# Redesigning a nanobody against a DUF4783 protein

The target was a DUF4783 domain-containing protein from Bacteroidota.

Target sequence: MAGPFEDVVAALKKGDVTALSKQLDKTVEINIGGRSNSYSKAQADIILKDFFEKNQVKSFELIHQGEAGGGSRFGVGKLVTSGGEFRLSFFLQKKGDVLVLNELRFESK

Starting nanobody: QLQLVESGGGLVQAGGSMRLSCAASRNIAIYGLGWHRQAPGKQRELVAKIVFTTADYADSVKGRFTISRDNTKNTVYLQMNSLKVEDTAVYYCAAGSWDSDFSYWGQGTQVTVSS

This is the structural model for those sequences.
């Protein structure tokens, strides 16, 4: 059975913002191009939809993943899009029995 | 914004030890982390960095300094042993992308090593 981490990776490979948004925490830190802001889940959904409309995903390669303590998990990888290549980092915070996505970073190479 | 706050600096005698701490405002797991220092009249220089589990050190501190991280406490440490007068500097905690330049910096903490 796939868990939240695997669901985030699958969503990234497809550029599937609807699937990605299901994993979001109530408050999400998003960094695009070095500009970082804290957003509500609804605001994050809008920001991510705009990003993936302008940067249609060609591939996502997970380069490294690990535990971040307390059952939290993270991943880093390379996202190749129509708008260029990005270093992508994401963090899933363990809250009770669930993992929720509360940080995403998209940095141009 | 990721914020970094250093603590643990001060006055120490040569040969002594000191541990610096750097508290981050949120998770540090996805970041490369480092300590830099700047002595009066000198350029800021990298002292140590850690990316995931791999640590690298400036030659001048190898064997004496150890960088570590505690992701559950969002804290980075610099253990400094066998301190020399030459180690006197303002020490800065830094964070950035896992294979890129540092983008986030603390305010610095003064370390003064007296003979």
């Amino acid at each position: 059975m796939a868990g939240p981490f695997e669901d985030v990776v699958a969503a990234l490979k497809k550029g599937d913002v609807t699937a990605l948004s299901k994993q979001l925490d109530k408050t999400v830190e998003i960094n695009i191009g070095g500009r970082s802001n804290s957003y509500s889940k609804a605001q994050a959904d809008i920001i991510l939809k705009d990003f993936f409309e302008k940067n249609q995903v060609k591939s996502f390669e997970l380069i490294h993943q690990g535990e971040a303590g307390g059952g939290s998990r993270f991943g880093v990888g390379k996202l190749v899009t129509s708008g260029g290549e990005f270093r992508l980092s994401f963090f899933l915070q363990k809250k009770g029995d669930v993992l929720v996505l509360n940080e995403l970073r998209f940095e141009s190479k | 914004q990721l914020q970094l706050v250093e603590s643990g600096g001060g006055l120490v005698q040569a040969g002594g030890s000191m541990r610096l701490s750097c508290a981050a405002s949120r998770n540090i797991a996805i970041y490369g982390l480092g300590w830099h220092r700047q002595a009066p009249g000198k350029q800021r220089e990298l002292v140590a960095k850690i990316v995931f589990t791999t640590a690298d050190y400036a030659d001048s501190v190898k064997g004496r300094f150890t960088i570590s991280r505690d992701n559950t406490k969002n804290t980075v440490y610099l253990q400094m042993n066998s301190l020399k007068v030459e180690d006197t500097a303002v020490y800065y905690c830094a964070a950035g992308s896992w294979d890129s330049d540092f983008s986030y910096w603390g305010q610095g903490t003064q370390v003064t090593v007296s003979s």

Nothing here was measured: every structure and every effect on binding is a computed prediction.

## CDR3 and the acidic patch facing CDR1

The first design changed Tyr104 to Leu in the binder's CDR3 (numbering is sequential along each chain) and was expected to be a stronger binder than the start. The tyrosine had hydrogen-bonded to target Asn31 and Arg105, whereas leucine made no lasting contact. Elsewhere, binder Gln1 gained contacts with target Glu29 and Ser36, and binder Trp98 with target Gly77, so removing the ring may have let other residues settle. This design became the incumbent, the base for further changes.

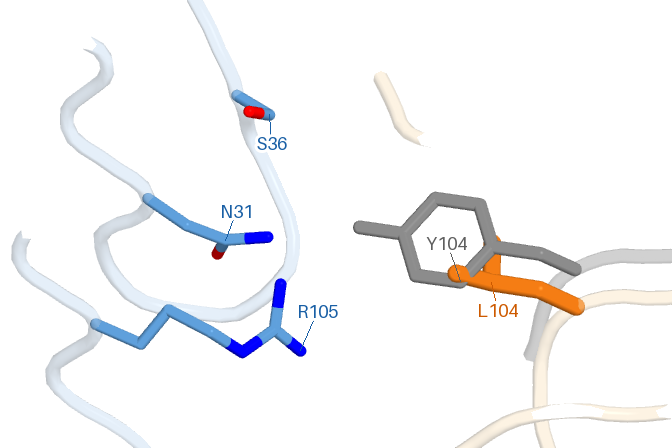
Tyr104 to Leu, with the old side chain in gray, the new one in orange, and target Asn31, Ser36 and Arg105 in blue. These views use one predicted model apiece and draw its polar contacts as dashes; the discussion ignores those that don't recur across predictions.

Changing Arg26 to Asn in CDR1 was predicted to give a weaker binder. Arginine had formed salt bridges with target Glu29 and Glu103, while the short, neutral asparagine only grazed Glu103. This acidic pair probably favored a positive charge with a long reach.

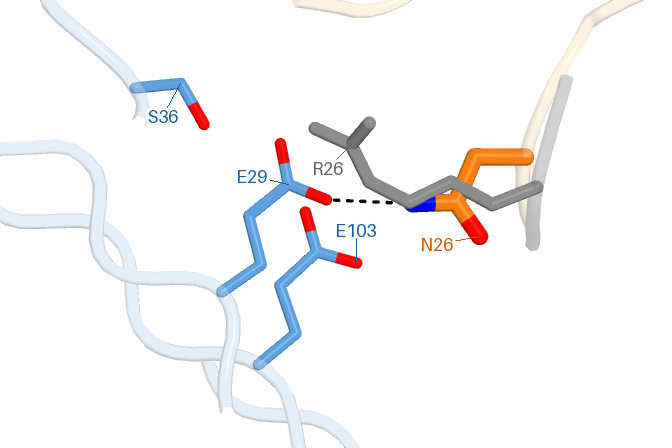
Arg26 to Asn, beside target Glu29, Ser36 and Glu103.

Two CDR3 changes, Ser100 to Gly and Leu104 to Tyr, left expected binding about the same. Glycine lost serine's faint contact with target Arg87, and the restored tyrosine merely brushed target Ser36 and Arg105. Since leucine had been preferred at 104, the glycine may have offset the reversal. Neither change was kept.

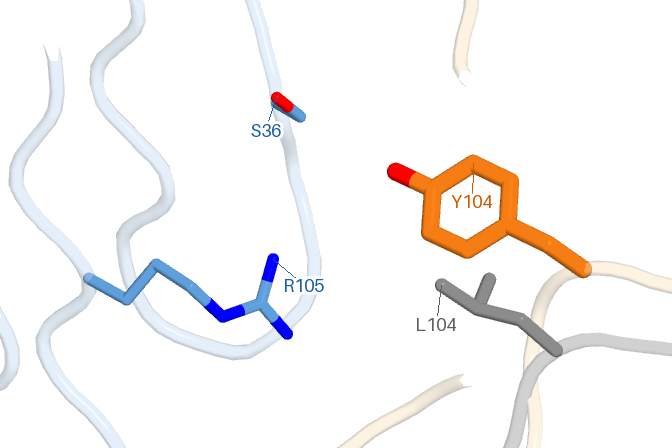
Leu104 to Tyr, near target Ser36 and Arg105.

## Around target Phe74 and Phe91

With Ala29 to Val in CDR1, the nanobody was expected to be a weaker binder. Valine lay against target Ala68, Phe74 and Phe91 just as alanine had, but hydrogen bonds from binder Tyr31 to target Arg105 and from binder Trp98 to target Ser89 disappeared. The branched side chain may have nudged the loops out of place.

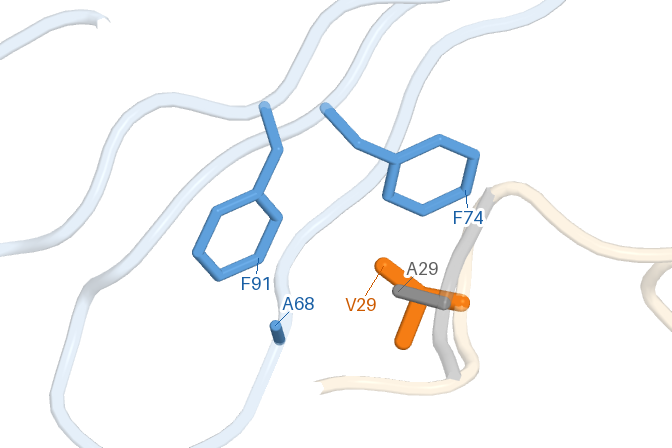
Ala29 to Val, with target Ala68, Phe74 and Phe91.

At the same position, Ala29 to Tyr gave a far weaker predicted binder. The ring met both target phenylalanines and hydrogen-bonded to target Glu103, but lost target Ala68, while binder Asn27 lost its own bond to Glu103. Despite new CDR3 contacts with target Arg87, the added bulk seemed to disrupt more than it supplied.

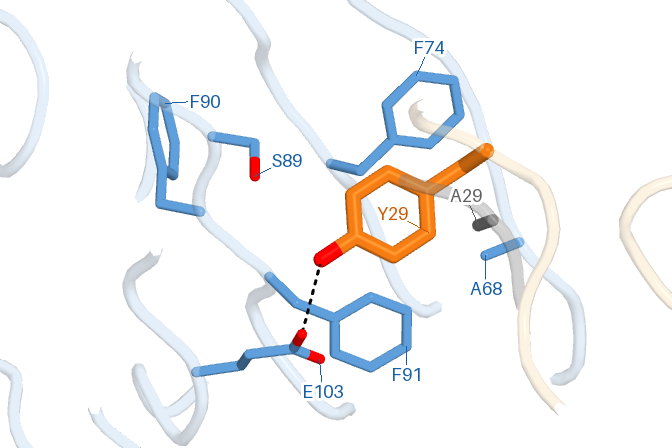
Ala29 to Tyr, among target Ala68, Phe74, Phe91 and Glu103.

## The strands carrying target Arg87 and Arg105

Ser97 to Thr and Asp101 to Glu, both in CDR3, were together expected to make a weaker binder. Threonine kept the hydrogen bond to target Glu107 and added packing against it, and residue 101 had no stable contact in either form. The contacts did not explain this result.

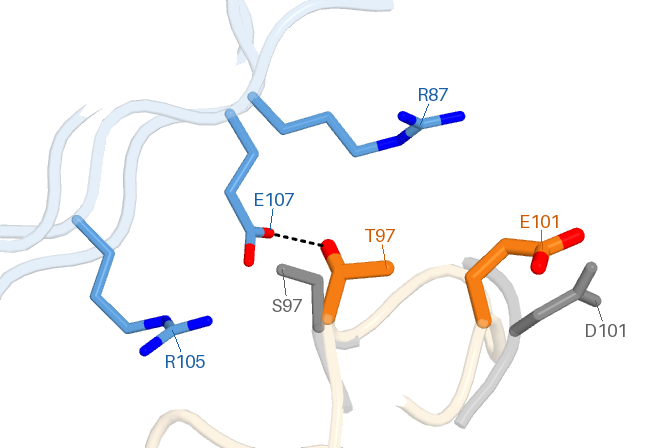
Ser97 to Thr and Asp101 to Glu, with target Arg87, Arg105 and Glu107.

The next design paired Phe52 to Tyr in CDR2 with Asp99 to Leu in CDR3, and the prediction was a weaker binder. Phenylalanine had rested on target His64, Phe74 and Val76; tyrosine kept only Phe74. Residue 99 lost a backbone hydrogen bond with target Arg87. Either a hydroxyl on a largely nonpolar patch or the removal of an acid beside arginine could have been responsible.

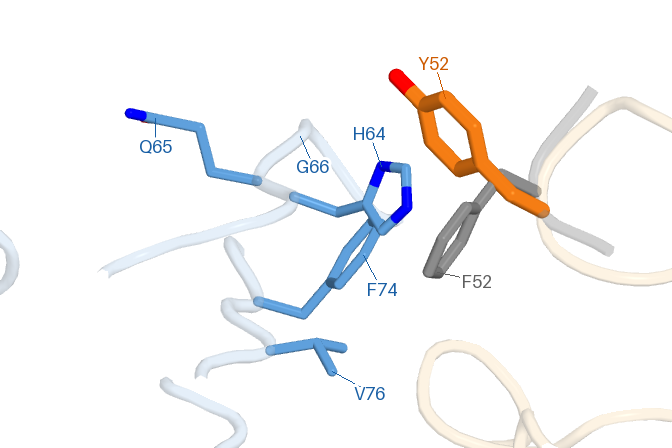
Phe52 to Tyr, near target His64, Phe74 and Val76.

Tyr31 to Val, in CDR1, was expected to yield a weaker binder. Valine still leaned on target Arg105 but could not replace tyrosine's hydrogen bonds to target Glu103 and Arg105, which suggested that packing alone was not enough here.

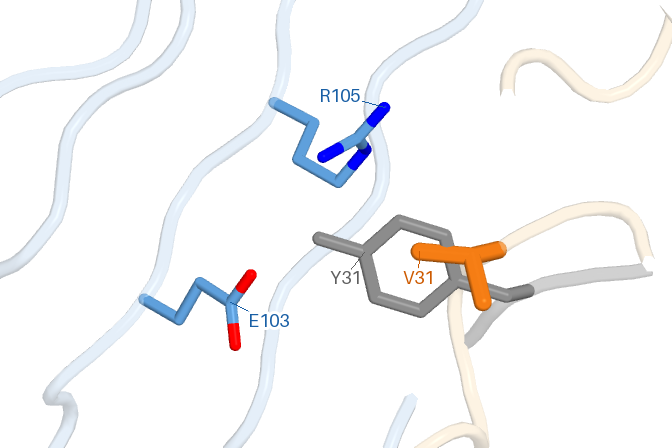
Tyr31 to Val, facing target Glu103 and Arg105.

When Tyr31 to Asn came with Asp99 to Lys, a far weaker binder was predicted. It could not be placed reliably on the target, so its contacts were unknown. Asparagine may have been too short to make tyrosine's bonds, and lysine may have been repelled by target Arg87, but the effects could not be separated.

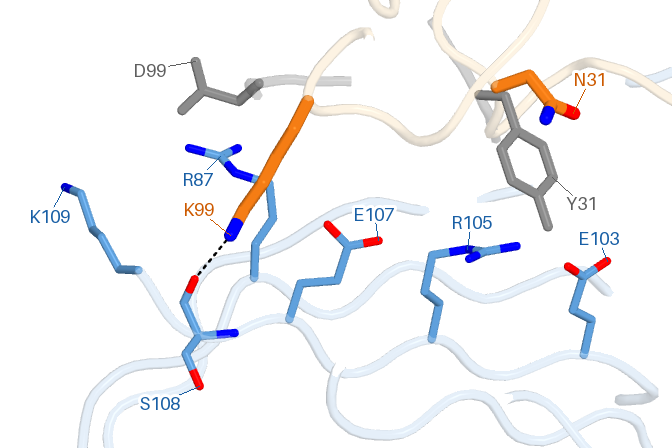
Tyr31 to Asn and Asp99 to Lys, with target Arg87, Glu103, Arg105 and Lys109.

## The loops across the target's sheet

A design combining Asn27 to Tyr in CDR1 with Trp98 to Asn in CDR3 was expected to be a much weaker binder. No trustworthy arrangement of the complex emerged. In the incumbent, Asn27 had touched target Phe91 and bonded to Glu103, while Trp98 had covered target Ile63, Val76, Gly77 and Arg87 and bonded to Ser89. Losing that broad indole ring was a plausible cause, though this design did not isolate it.

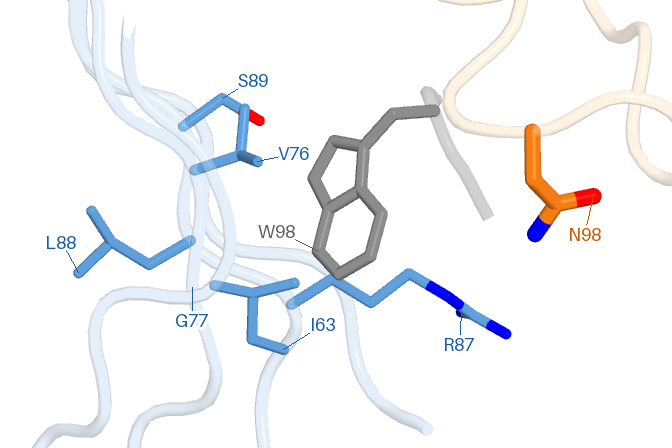
Trp98 to Asn, with the variant laid onto the earlier design's pose beside target Ile63, Val76, Arg87 and Ser89.

Back in CDR1, Ala29 to Ser produced a weaker predicted binder. Serine stayed against target Ala68 and Phe74 but lost Phe91. Taken with valine and tyrosine, it suggested that this position needed to be both small and nonpolar.

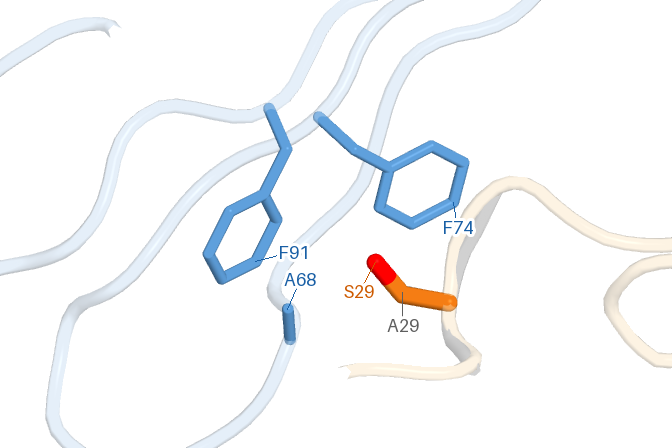
Ala29 to Ser, with target Ala68, Phe74 and Phe91.

Arg26 to Asp and Ile30 to Pro, both in CDR1, were expected to make a far weaker binder. Arginine's salt bridges vanished, as did isoleucine's packing against target Phe74, Ser89, Phe91, Glu103 and Arg105. The nanobody sat differently, with neither new residue in steady contact. Aspartate would likely repel the target's glutamates, and proline could have distorted the loop.

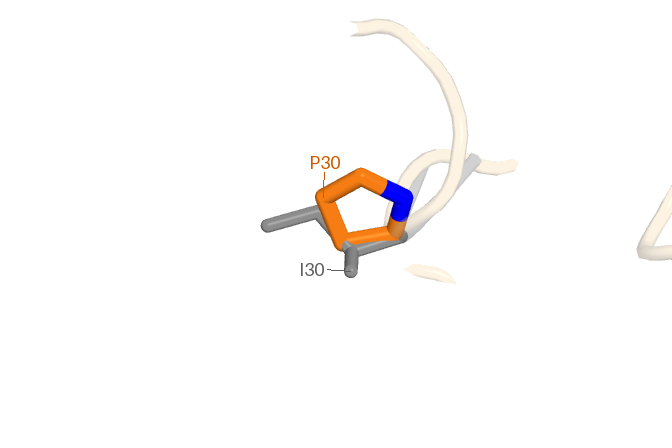
Ile30 to Pro, with the old binder laid onto the new pose and no target residue close enough to draw.

Ala55 to Gly in CDR2, together with Ser100 to Gly in CDR3, gave what was expected to be a far stronger binder. Neither glycine held a contact, and of the old residues only the serine had grazed the target, at Arg87. Elsewhere, binder Ile30, Phe52 and framework Thr72 gained packing against target Phe90, Ile63 and Ala68 respectively, while binder Gln1 and Arg26 lost some contacts. Glycine permits backbone angles that other residues disfavor, so the loops may have seated better. Both changes entered the new incumbent, alongside Leu104.

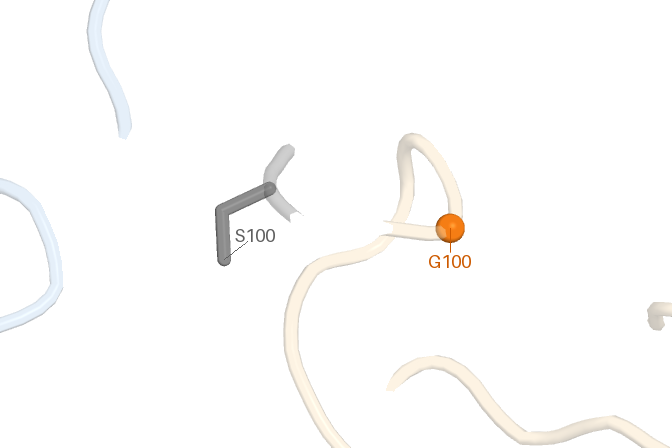
Ser100 to Gly, with the old binder laid onto the new pose and no target residue near enough to show.

## The binder's aromatic side chains

For Tyr31 to Phe with Phe52 to Tyr, the expectation was a weaker binder than the new incumbent. Phe31 kept target Arg105 but lost both its hydrogen bond and its packing with target Glu103. Tyr52 retained target Ile63, His64 and Val76 and added a hydrogen bond to target Arg87, which did not rescue the pair.

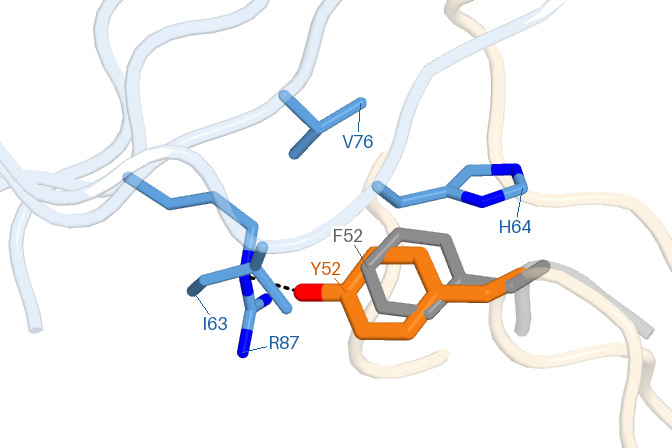
Phe52 to Tyr, with target Ile63, His64, Val76 and Arg87.

Tyr31 to Phe on its own was also predicted to be a weaker binder. Residue 31 again lost target Glu103, and binder Asn27 lost its bond to the same glutamate. Because only a hydroxyl had been removed, that group probably helped hold CDR1 in place.

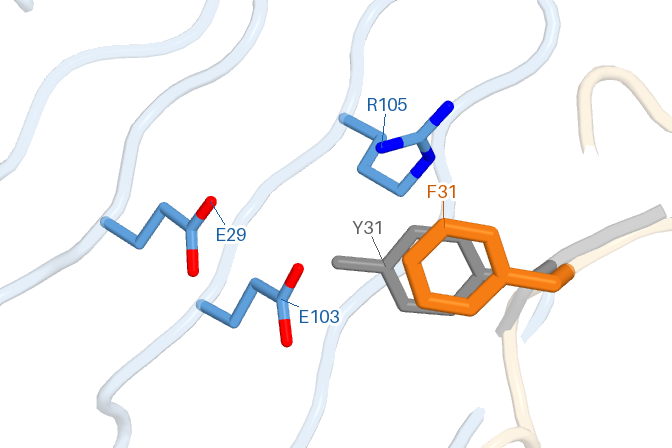
Tyr31 to Phe, near target Glu29, Glu103 and Arg105.

Combining Ile30 to Glu with Phe52 to Trp was expected to give a far weaker binder. The modelled placement was too uncertain for contacts to be read. Burying a charge where isoleucine had met target Phe74, Phe90 and Glu103 was probably costly, and tryptophan may also have crowded the CDR2 patch.

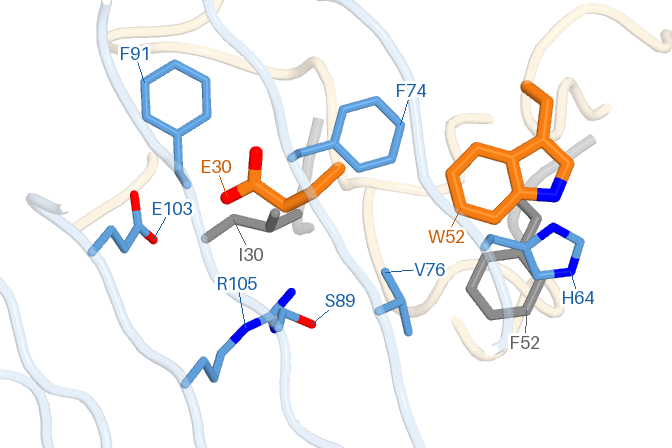
Ile30 to Glu and Phe52 to Trp, with target His64, Phe74, Val76 and Glu103.

The single change Trp98 to Thr made a far weaker predicted binder. Tryptophan had packed against target Val76, Arg87 and Glu107, with a hydrogen bond to Ser89 and a backbone one to Glu107. Threonine offered only a bond to Arg87, apparently a poor substitute for the ring's wide surface.

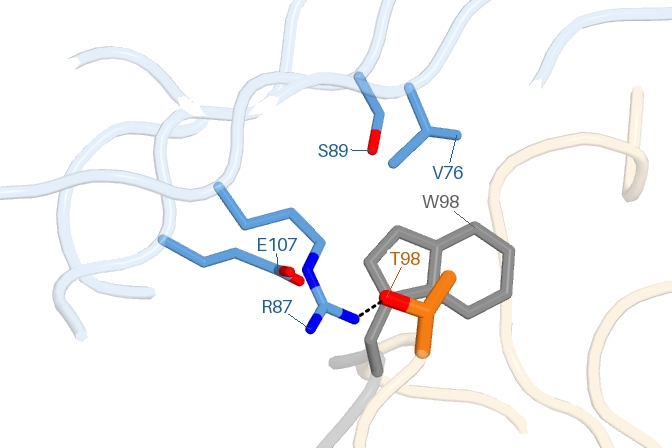
Trp98 to Thr, among target Val76, Arg87, Ser89 and Glu107.

## CDR1 around target Phe91 and Glu103

With Asn27 to Thr and Ile30 to Ala, the design was expected to be a much weaker binder. Threonine kept target Phe91 but lost the bond to Glu103. Alanine retained only target Phe74 from isoleucine's packing, and made a backbone hydrogen bond with target Arg105. The nanobody shifted, perhaps because CDR1 had lost much of its hold.

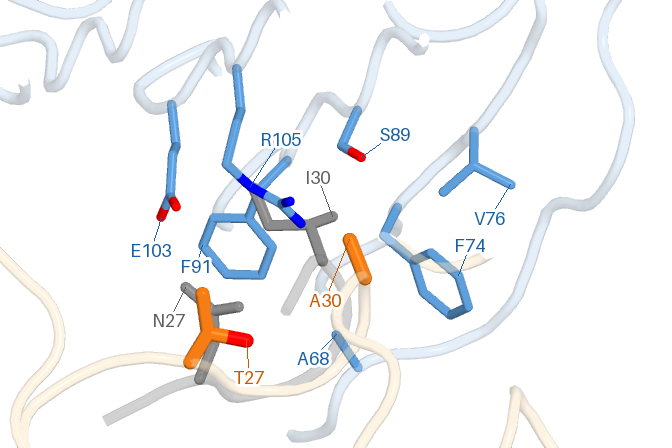
Asn27 to Thr and Ile30 to Ala, with target Phe74, Phe91, Glu103 and Arg105.

Arg26 to Lys with Asn27 to Trp was expected to make a stronger binder. Lysine preserved the salt bridges to target Glu29 and Glu103. Tryptophan kept the contact with target Phe91 and the hydrogen bond to Glu103, and added packing against Asn102 and Glu103, although binder Ala29 lost target Phe91. The indole may have helped by enlarging the contact while still donating a hydrogen bond, but neither change was tested alone. Both were carried forward.

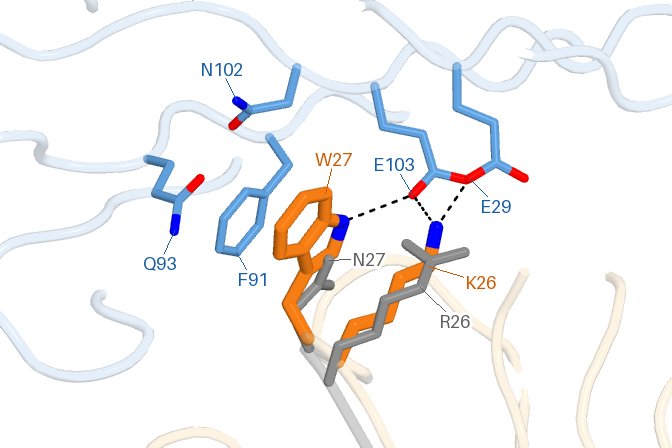
Arg26 to Lys and Asn27 to Trp, with target Glu29, Phe91, Asn102 and Glu103.

## The whole interface

That incumbent was the best design overall, carrying Arg26 to Lys, Asn27 to Trp, Ala55 to Gly, Ser100 to Gly and Tyr104 to Leu. It was expected to be a far stronger binder than the start, and its interface was modelled with confidence.

Final nanobody: QLQLVESGGGLVQAGGSMRLSCAASKWIAIYGLGWHRQAPGKQRELVAKIVFTTGDYADSVKGRFTISRDNTKNTVYLQMNSLKVEDTAVYYCAAGSWDGDFSLWGQGTQVTVSS

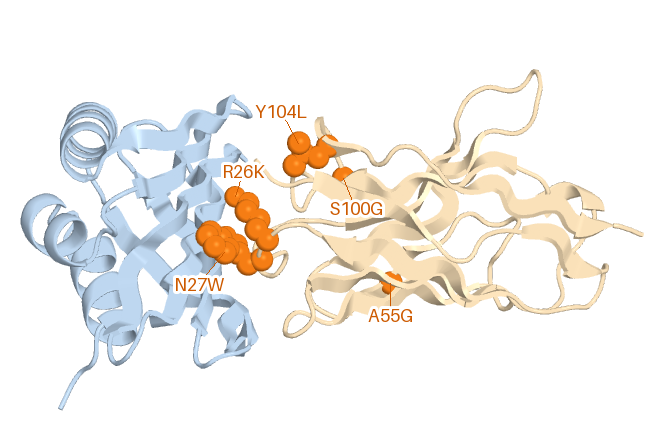
The final complex, with the target in pale blue, the binder in pale orange and side chains that differ from the start as orange spheres.

The predictions favored a binder that covered the target's strands with nonpolar and aromatic side chains while pairing with the nearby charges. In CDR1, that meant a long positive residue at 26 for target Glu29 and Glu103, and a hydrogen-bond donor at 27 that reached target Glu103 while resting on Phe91. It also meant alanine at 29 against target Phe74, isoleucine at 30 spanning the sheet, and tyrosine at 31 bonding to target Glu103.

Beyond CDR1, they favored Phe52 on target Ile63, His64 and Val76, Trp98 across target Val76, Arg87 and Ser89, and Asp99 beside target Arg87. The evidence for binder positions 27, 30, 52 and 99 came only from paired changes. Away from direct contact, leucine at 104 and the glycine pair at 55 and 100 were preferred.

The predictions argued against removing the binder's charge at 26, adding bulk or polarity at 29, putting a small, charged or proline residue at 30, dropping the hydroxyl at 31, or shrinking Trp98.